Student: A phenylalanine on a short helix stands out in this largely hydrophobic site. The target is a polyketide cyclase / dehydrase and lipid transport protein from Cytophagales, and the binder is a 93-residue minibinder.

Target sequence: MSKKIPQVYTEIIIQASKEKVWNVLLDFQNYSSWNTFIKKIEGNSDLSEKIKAKMFPPFGLPLEFEGIICQNIPNKILAWNGYILARWFFEPTHIFEIEEKSANEILFIHREEYKGCSIPFIKFMLPTLVGKGFEVMNKDLKKFVEEN

Starting binder: MTQEEKRDEKMAAEPPEYAALFKNNKKRISKSQKRLRKELKKARKNGSSKAEIRYYEKMTKAADGAYAMVAQLTQEQLERYNKYMKKKAKKEQ

Co-folded model of the target and the binder:
């Protein structure tokens, strides 16, 4: 078994069907109506599609992240991968997962895995900078899906 | 209250925690930079393998990049805090 890959991991229970949550996550153009962390994703969710995420982290300046959709398993996982400066330096993979608990209850997992030589030096900051942004989005998603 | 205003209020209400986080991280990285440069110098002097020397060169470069990144975030955090405090002072007049 390989060594554990550094990550930021968050989760939240959402009282909705997996299909309902999935459709909201795929609707990149509507993110600005509910998502205070990711305002927009340019591109589409097709595998290998180039995307640009416009993020507004709670503790930093707005930033844009260019990535490529690297996983799309309907109703289960959507992920994109990219880098800042270079892949050898900082290469995050941003992951949305849905675990179905019942027909009207899912566990939404929001996490990000990291590769690159910078990670030993910055990993202790990631829960605060990235994780708090994920928690904000998780609550926004729950509220939006459960109220609509 | 706009989402930007909510975000600015949160940042202003918690600046000591984030300032300490960035300061401590810069200190940790700076300490690593010194250690890595020392190890690199030792490896070159002792005739260590090319792979070991290349490892320390790469990790030193990564530490330098990480320091620059954290230093930029520290400056951006301070600028957001100052903007919020200026807005708050104006509202209270």
């Amino acid at each position: 078994m390989s060594k554990k890959i550094p990550q930021v991991y968050t989760e939240i229970i959402i009282q909705a069907s997996k299909e309902k949550v999935w459709n909201v996550l795929l609707d990149f153009q509507n993110y600005s109506s509910w998502n205070t962390f990711i305002k927009k994703i340019e591109g589409n969710s097709d595998l290998s599609e180039k995307i640009k995420a416009k993020m507004f982290p709670p503790f930093g300046l707005p930033l844009e992240f260019e990535g490529i959709i690297c996983q799309n398993i309907p109703n289960k996982i959507l992920a994109w991968n990219g880098y800042i400066l270079a892949r050898w330096f900082f290469e995050p993979t941003h992951i949305f997962e849905i675990e179905e608990k019942s027909a009207n209850e899912i566990l939404f997992i929001h996490r990000e895995e990291y590769k690159g030589c910078s990670i030993p030096f910055i990993k202790f900051m990631l829960p605060t900078l990235v994780g708090k942004g994920f928690e904000v989005m998780n609550k926004d998603l729950k509220k939006f899906v459960e109220e609509n | 209250m706009t989402q930007e205003e909510k975000r600015d209020e949160k940042m202003a209400a918690e600046p000591p925690e984030y300032a300490a986080l960035f300061k401590n991280n810069k200190k940790r990285i700076s300490k690593s930079q010194k250690r890595l440069r020392k190890e690199l110098k030792k490896a070159r002097k002792n005739g260590s393998s090319k792979a070991e020397i290349r490892y320390y060169e790469k990790m030193t470069k990564a530490a330098d990049g990480a320091y620059a990144m954290v230093a930029q975030l520290t400056q951006e955090q301070l600028e957001r805090y100052n903007k919020y405090m200026k807005k708050k002072a104006k509202k209270e007049q």

How do they fit together?

Tutor: That residue is target Phe121, surrounded by Ile29, Ser32 and Leu36 from the binder's first helix and Met59, Ala62, Ala63 and Ala66 from its second. Further along, binder Tyr18, Leu21 and Phe22 cover target Phe59, Met125, Thr128 and Leu129. All structures and binding effects here are computed, and none has been tested experimentally. Each trial is compared with the best design so far, the template.

Student: Is binding preserved, improved or reduced by mutating binder Arg28 to Tyr?

Tutor: Greatly reduced, in the prediction, so the template stays. Arg28, on the first helix, lies against target Phe124. A rigid ring may fit there less easily than a flexible chain, but the variant has no reliable pose to confirm that.

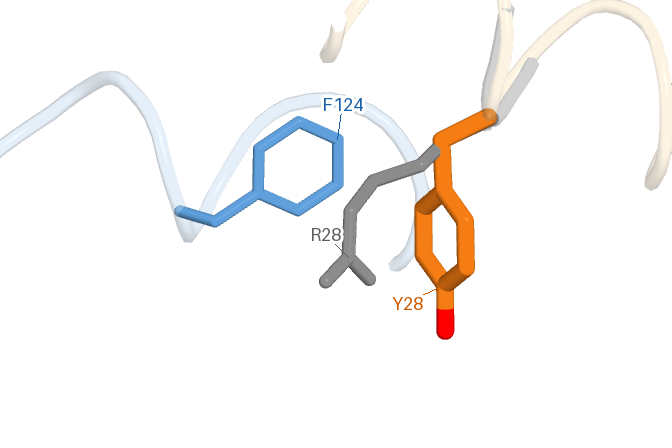
Binder Arg28 to Tyr near target Phe124, overlaid on the earlier pose, with the old side chain gray, the new one orange and the target blue. In every panel, a dashed line is a polar contact in that particular model; the text follows the consensus of the predictions, so the two can differ.

Student: Would I regret ordering binder Ser32 to Met?

Tutor: Probably; predicted binding gets worse, and Ser32 stays. Both side chains touch target Phe121 from the first helix. Methionine finds no additional partner, so its bulk may simply crowd the ring.

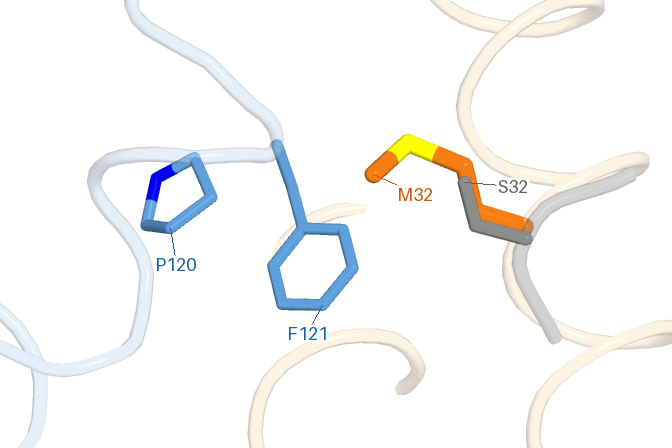
Binder Ser32 to Met, with target Pro120 and Phe121.

Student: Does binder Asn25 to Ser tend to improve or spoil binding?

Tutor: It tends to improve it in the model, and this becomes the template. Either residue meets target Met125 from the first helix. Elsewhere, binder Leu21 gains target Leu129, while binder Arg7 loses target Phe56. The smaller serine may let the helix settle better against the hydrophobic surface.

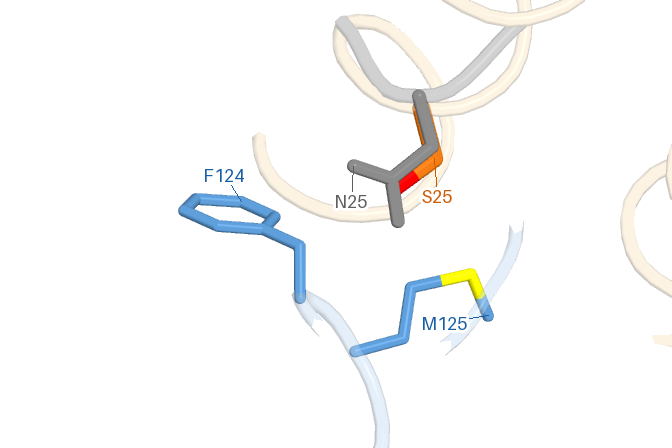
Binder Asn25 to Ser, with target Phe124 and Met125.

Student: What's the verdict on binder Lys61 to Met with Glu76 to Lys?

Tutor: Indifferent: no real change in predicted binding, so neither is kept. On the second helix, Met61 rests on target Trp88, which the lysine only grazes. Position 76 keeps target Leu61 but loses Gly60. Binder Arg7 and Met11 gain packing, while binder Arg80 loses a hydrogen bond to the backbone of target Pro57, so gains and losses may cancel.

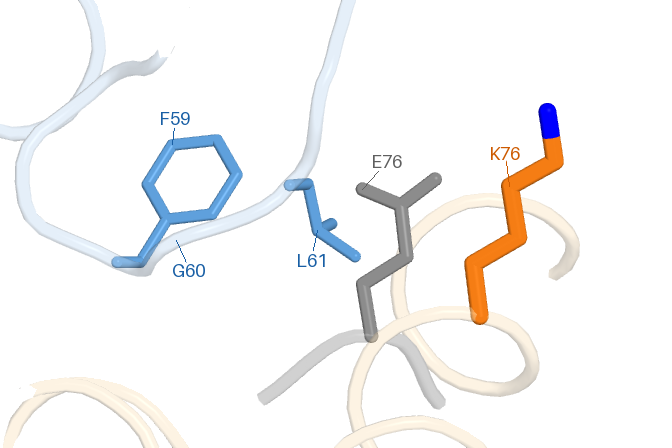
Binder Glu76 to Lys, with target Phe59, Gly60 and Leu61.

Student: Is complex formation favored or disfavored by binder Tyr18 to Ala with Leu36 to Ala?

Tutor: Strongly disfavored, by prediction, and the template stands. Both mutations shorten first-helix side chains. Tyr18 spans target Phe59, Thr128 and Leu129, whereas alanine reaches only Phe59, and position 36 lets go of target Phe121. The binder shifts, and its Glu17 loses a salt bridge to target Lys132. Lost hydrophobic coverage is a likely cause, though the two effects cannot be separated.

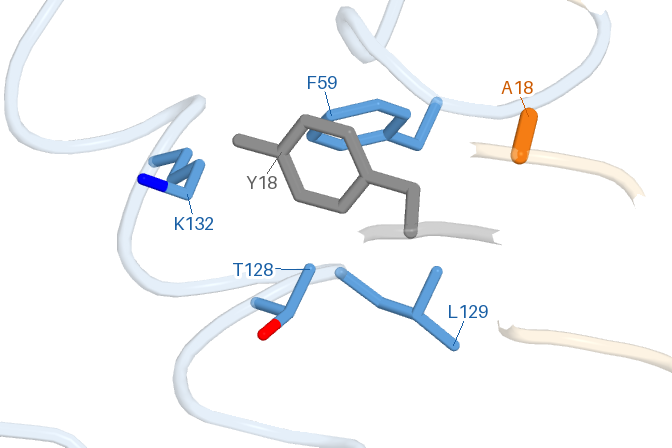
Binder Tyr18 to Ala, with target Phe59, Thr128, Leu129 and Lys132.

Student: Is binding preserved, improved or reduced after binder Phe22 to Gln, Leu73 to Asn and Arg80 to Gln?

Tutor: Sharply reduced in the model, so none carries forward. On the first helix, Gln22 gives up the ring's packing against target Met125 and Leu129. On the second, position 73 remains marginal, and Gln80 loses arginine's contact with target Pro58 and its hydrogen bonds to the backbone of Pro57 and Gly60. The binder moves, plausibly because both helices lose their grip.

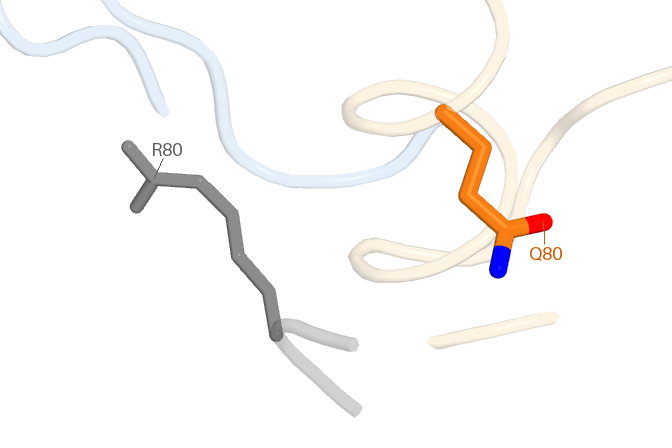
Binder Arg80 to Gln, with the earlier binder overlaid on the new pose and no target residue near enough to draw.

Student: Would I regret ordering binder Leu21 to Phe, Leu73 to Ile and Gln77 to Met?

Tutor: No, predicted binding improves, and all three enter the template. Phe21 keeps target Met125, Thr128 and Leu129 and adds Phe59. On the second helix, Ile73 and Met77 both sit against target Leu61, whereas their predecessors hardly reach the target. Together, the added nonpolar packing seems to outweigh losses that include binder Glu17's salt bridge.

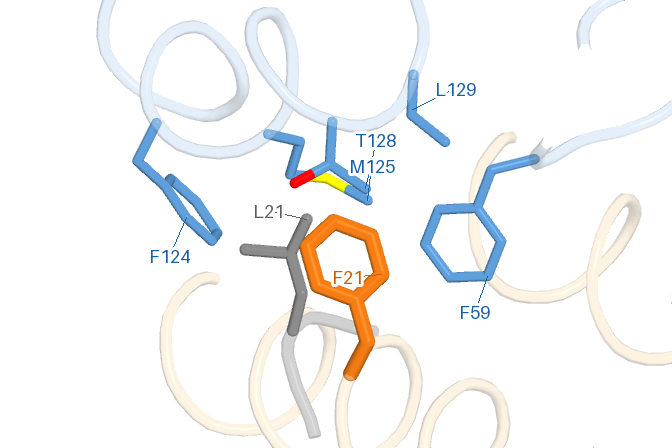
Binder Leu21 to Phe, with target Phe59, Met125, Thr128 and Leu129.

Student: Does binder Glu4 to Val with Ile29 to Trp tend to improve or spoil binding?

Tutor: It is predicted to spoil it badly, so both first-helix mutations are dropped. Val4 only brushes target Phe56, where glutamate rests against it. Trp29 makes more contact than isoleucine, meeting target Phe124 and Met125 and hydrogen bonding to the Phe121 backbone. However, binder Phe21, Met59 and Lys61 lose target Leu129, Cys117 and Trp88, respectively. The large ring may gain its contacts at their expense.

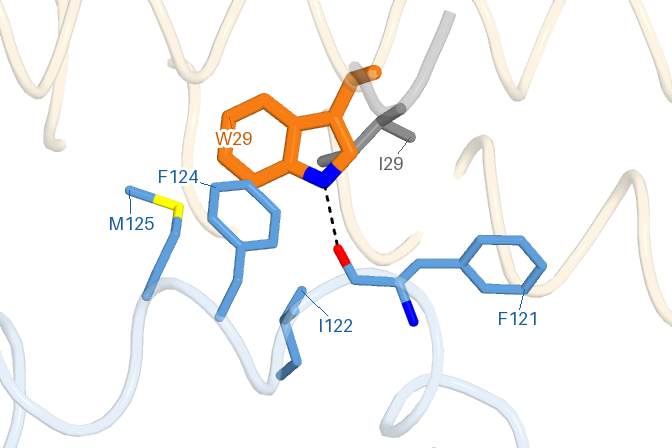
Binder Ile29 to Trp, with target Phe121, Ile122, Phe124 and Met125.

Student: What's the verdict on binder Arg7 to Tyr, Arg28 to Glu and Arg80 to Ala?

Tutor: Unfavorable: weaker predicted binding, leaving the template unchanged. Tyr7, on the first helix, trades target Phe56 for Gly60, Leu61 and Pro62, adding hydrogen bonds to that loop's backbone. Glu28 still touches target Phe124, and Ala80 loses only glancing contacts. The contacts alone don't explain the decline.

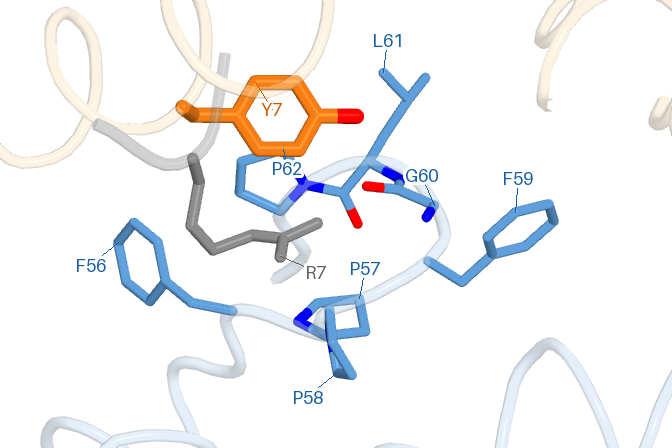
Binder Arg7 to Tyr, with the target loop from Phe56 to Pro62.

Student: Is complex formation favored or disfavored by binder Met11 to Phe with Met77 to Trp?

Tutor: Favored, the prediction says, making this the template. Phe11, on the first helix, keeps target Gly60 and adds Phe59. Position 77 moves from target Leu61 to Phe59, both packing against it and hydrogen bonding to its backbone. Binder Arg80 also bonds to the backbone of target Gly60, although some packing is lost elsewhere. Aromatic rings appear to suit this loop, but the credit belongs to the pair.

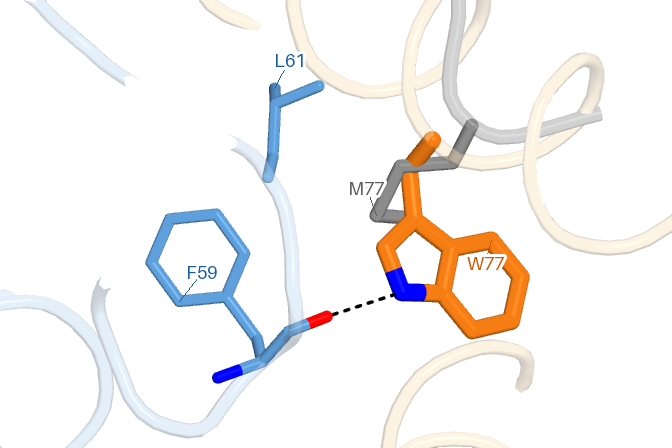
Binder Met77 to Trp, with target Phe59 and Leu61.

Student: Is binding preserved, improved or reduced with binder Met59 to Asp, Ala62 to Leu and Ala63 to Val?

Tutor: Predicted binding is greatly reduced, so the template holds. All three original residues line target Phe121 from the second helix, and Ala62 also meets target Cys117. No dependable pose emerges for the variant. Charge beside the ring, extra bulk, or both could be responsible.

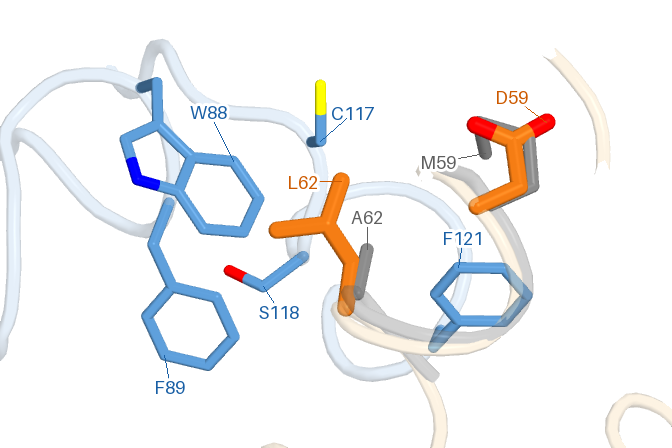
Binder Ala62 to Leu and Met59 to Asp, overlaid on the earlier pose near target Trp88, Cys117 and Phe121.

Student: Would I regret ordering binder Ile73 to Glu with Arg80 to Gln?

Tutor: Probably; modeled binding gets much worse, and neither is kept. Glu73 hydrogen bonds to the backbone of target Leu61, which isoleucine now only grazes. But Gln80 loses arginine's bond to target Gly60 and its packing against Leu61 and Pro62. The binder shifts and sheds first-helix contacts. Losing arginine's reach or putting charge beside a hydrophobic loop could each contribute.

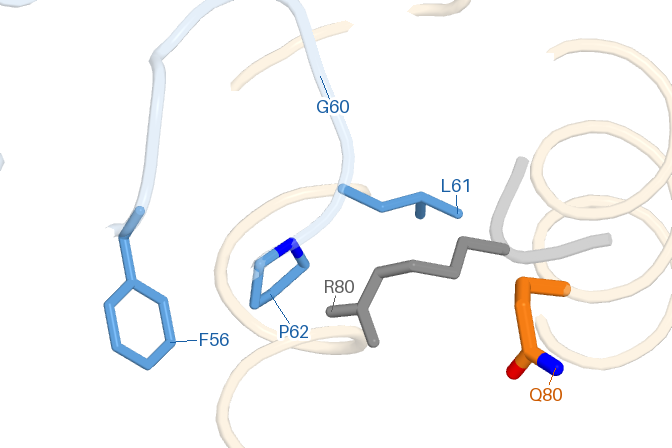
Binder Arg80 to Gln, with target Phe56, Gly60, Leu61 and Pro62.

Student: Does binder Ala62 to Arg tend to improve or spoil binding?

Tutor: It is expected to spoil it severely, so alanine stays. Its methyl group tucks against target Cys117 and Phe121, while the arginine variant cannot be placed with confidence. This trial isolates position 62 and, alongside the earlier one containing leucine there, suggests that there is little room.

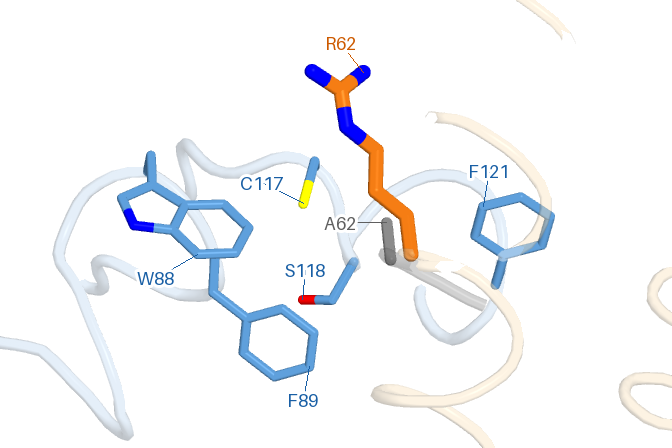
Binder Ala62 to Arg, with target Trp88, Phe89, Cys117 and Phe121.

Student: What's the verdict on binder Lys10 to Ala with Phe22 to Lys?

Tutor: Unfavorable: far weaker predicted binding, and the template remains. On the first helix, Lys10 lies against target Pro58, and Phe22 against target Phe59 and Leu129. The variant has no trustworthy pose. Both trials that make position 22 polar fare badly, suggesting a need for a hydrophobic residue, though neither changes it alone.

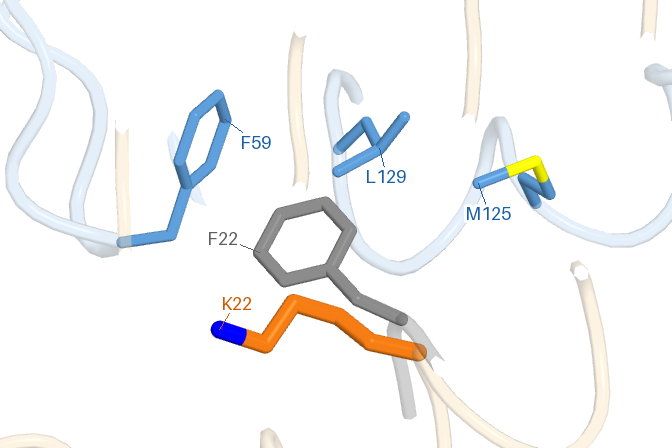
Binder Phe22 to Lys, overlaid on the earlier pose near target Phe59, Met125 and Leu129.

Student: Is complex formation favored or disfavored by binder Gln3 to Gly?

Tutor: Neither; predicted binding is about the same, and the template keeps Gln3. It sits at the start of the first helix and just skims target Lys39. Glycine loses that contact, which apparently matters little.

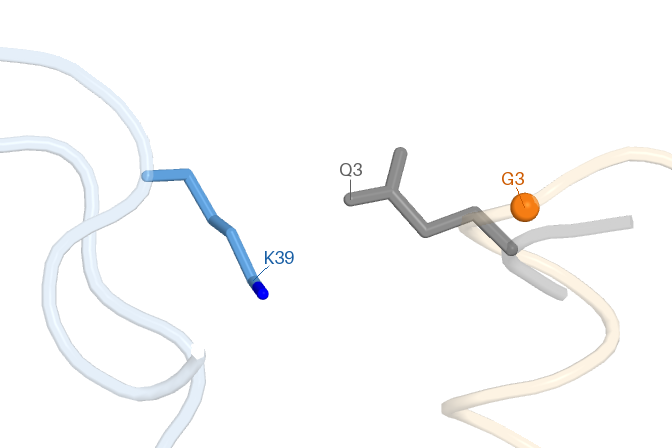
Binder Gln3 to Gly, with target Lys39.

Student: Which design comes out best overall?

Tutor: The current template, predicted to bind far better than the start, with a confidently modeled interface. It carries Met11 to Phe, Leu21 to Phe, Asn25 to Ser, Leu73 to Ile and Gln77 to Trp.

Final binder: MTQEEKRDEKFAAEPPEYAAFFKNSKKRISKSQKRLRKELKKARKNGSSKAEIRYYEKMTKAADGAYAMVAQITQEWLERYNKYMKKKAKKEQ

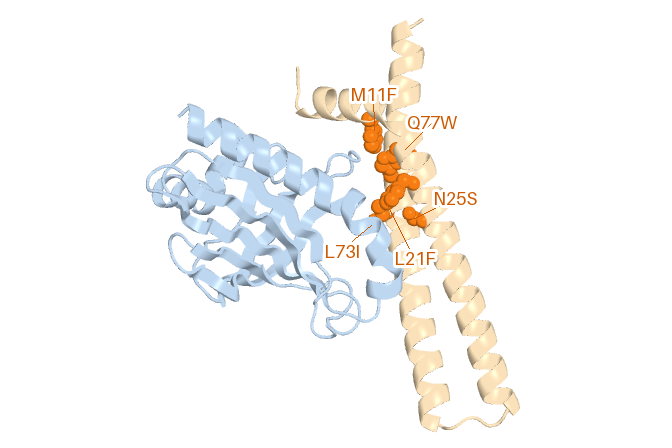
The whole final complex, with the target pale blue, the binder pale orange and side chains that differ from the start as orange spheres.

Student: What does this target want from a binder?

Tutor: The predictions favor a snug cradle for target Phe121, with small binder residues at 32, 62 and probably 63, bordered by hydrophobic Leu36 and Met59. Nearby, they prefer serine to asparagine at binder position 25, and arginine to tyrosine at 28.

Across target Phe59, Met125, Thr128 and Leu129, they favor aromatic cover from binder Phe11, Tyr18, Phe21, Phe22 and Trp77, with binder Trp77 and Arg80 hydrogen bonding to the target loop's backbone. Most of that evidence comes from combined mutations, so individual contributions remain uncertain.

They argue against adding bulk or charge around target Phe121, stripping the binder's rings at 18 and 22, or making binder position 73 polar while replacing Arg80. New contacts, even hydrogen bonds, are not enough to improve predicted binding when the surrounding fit suffers.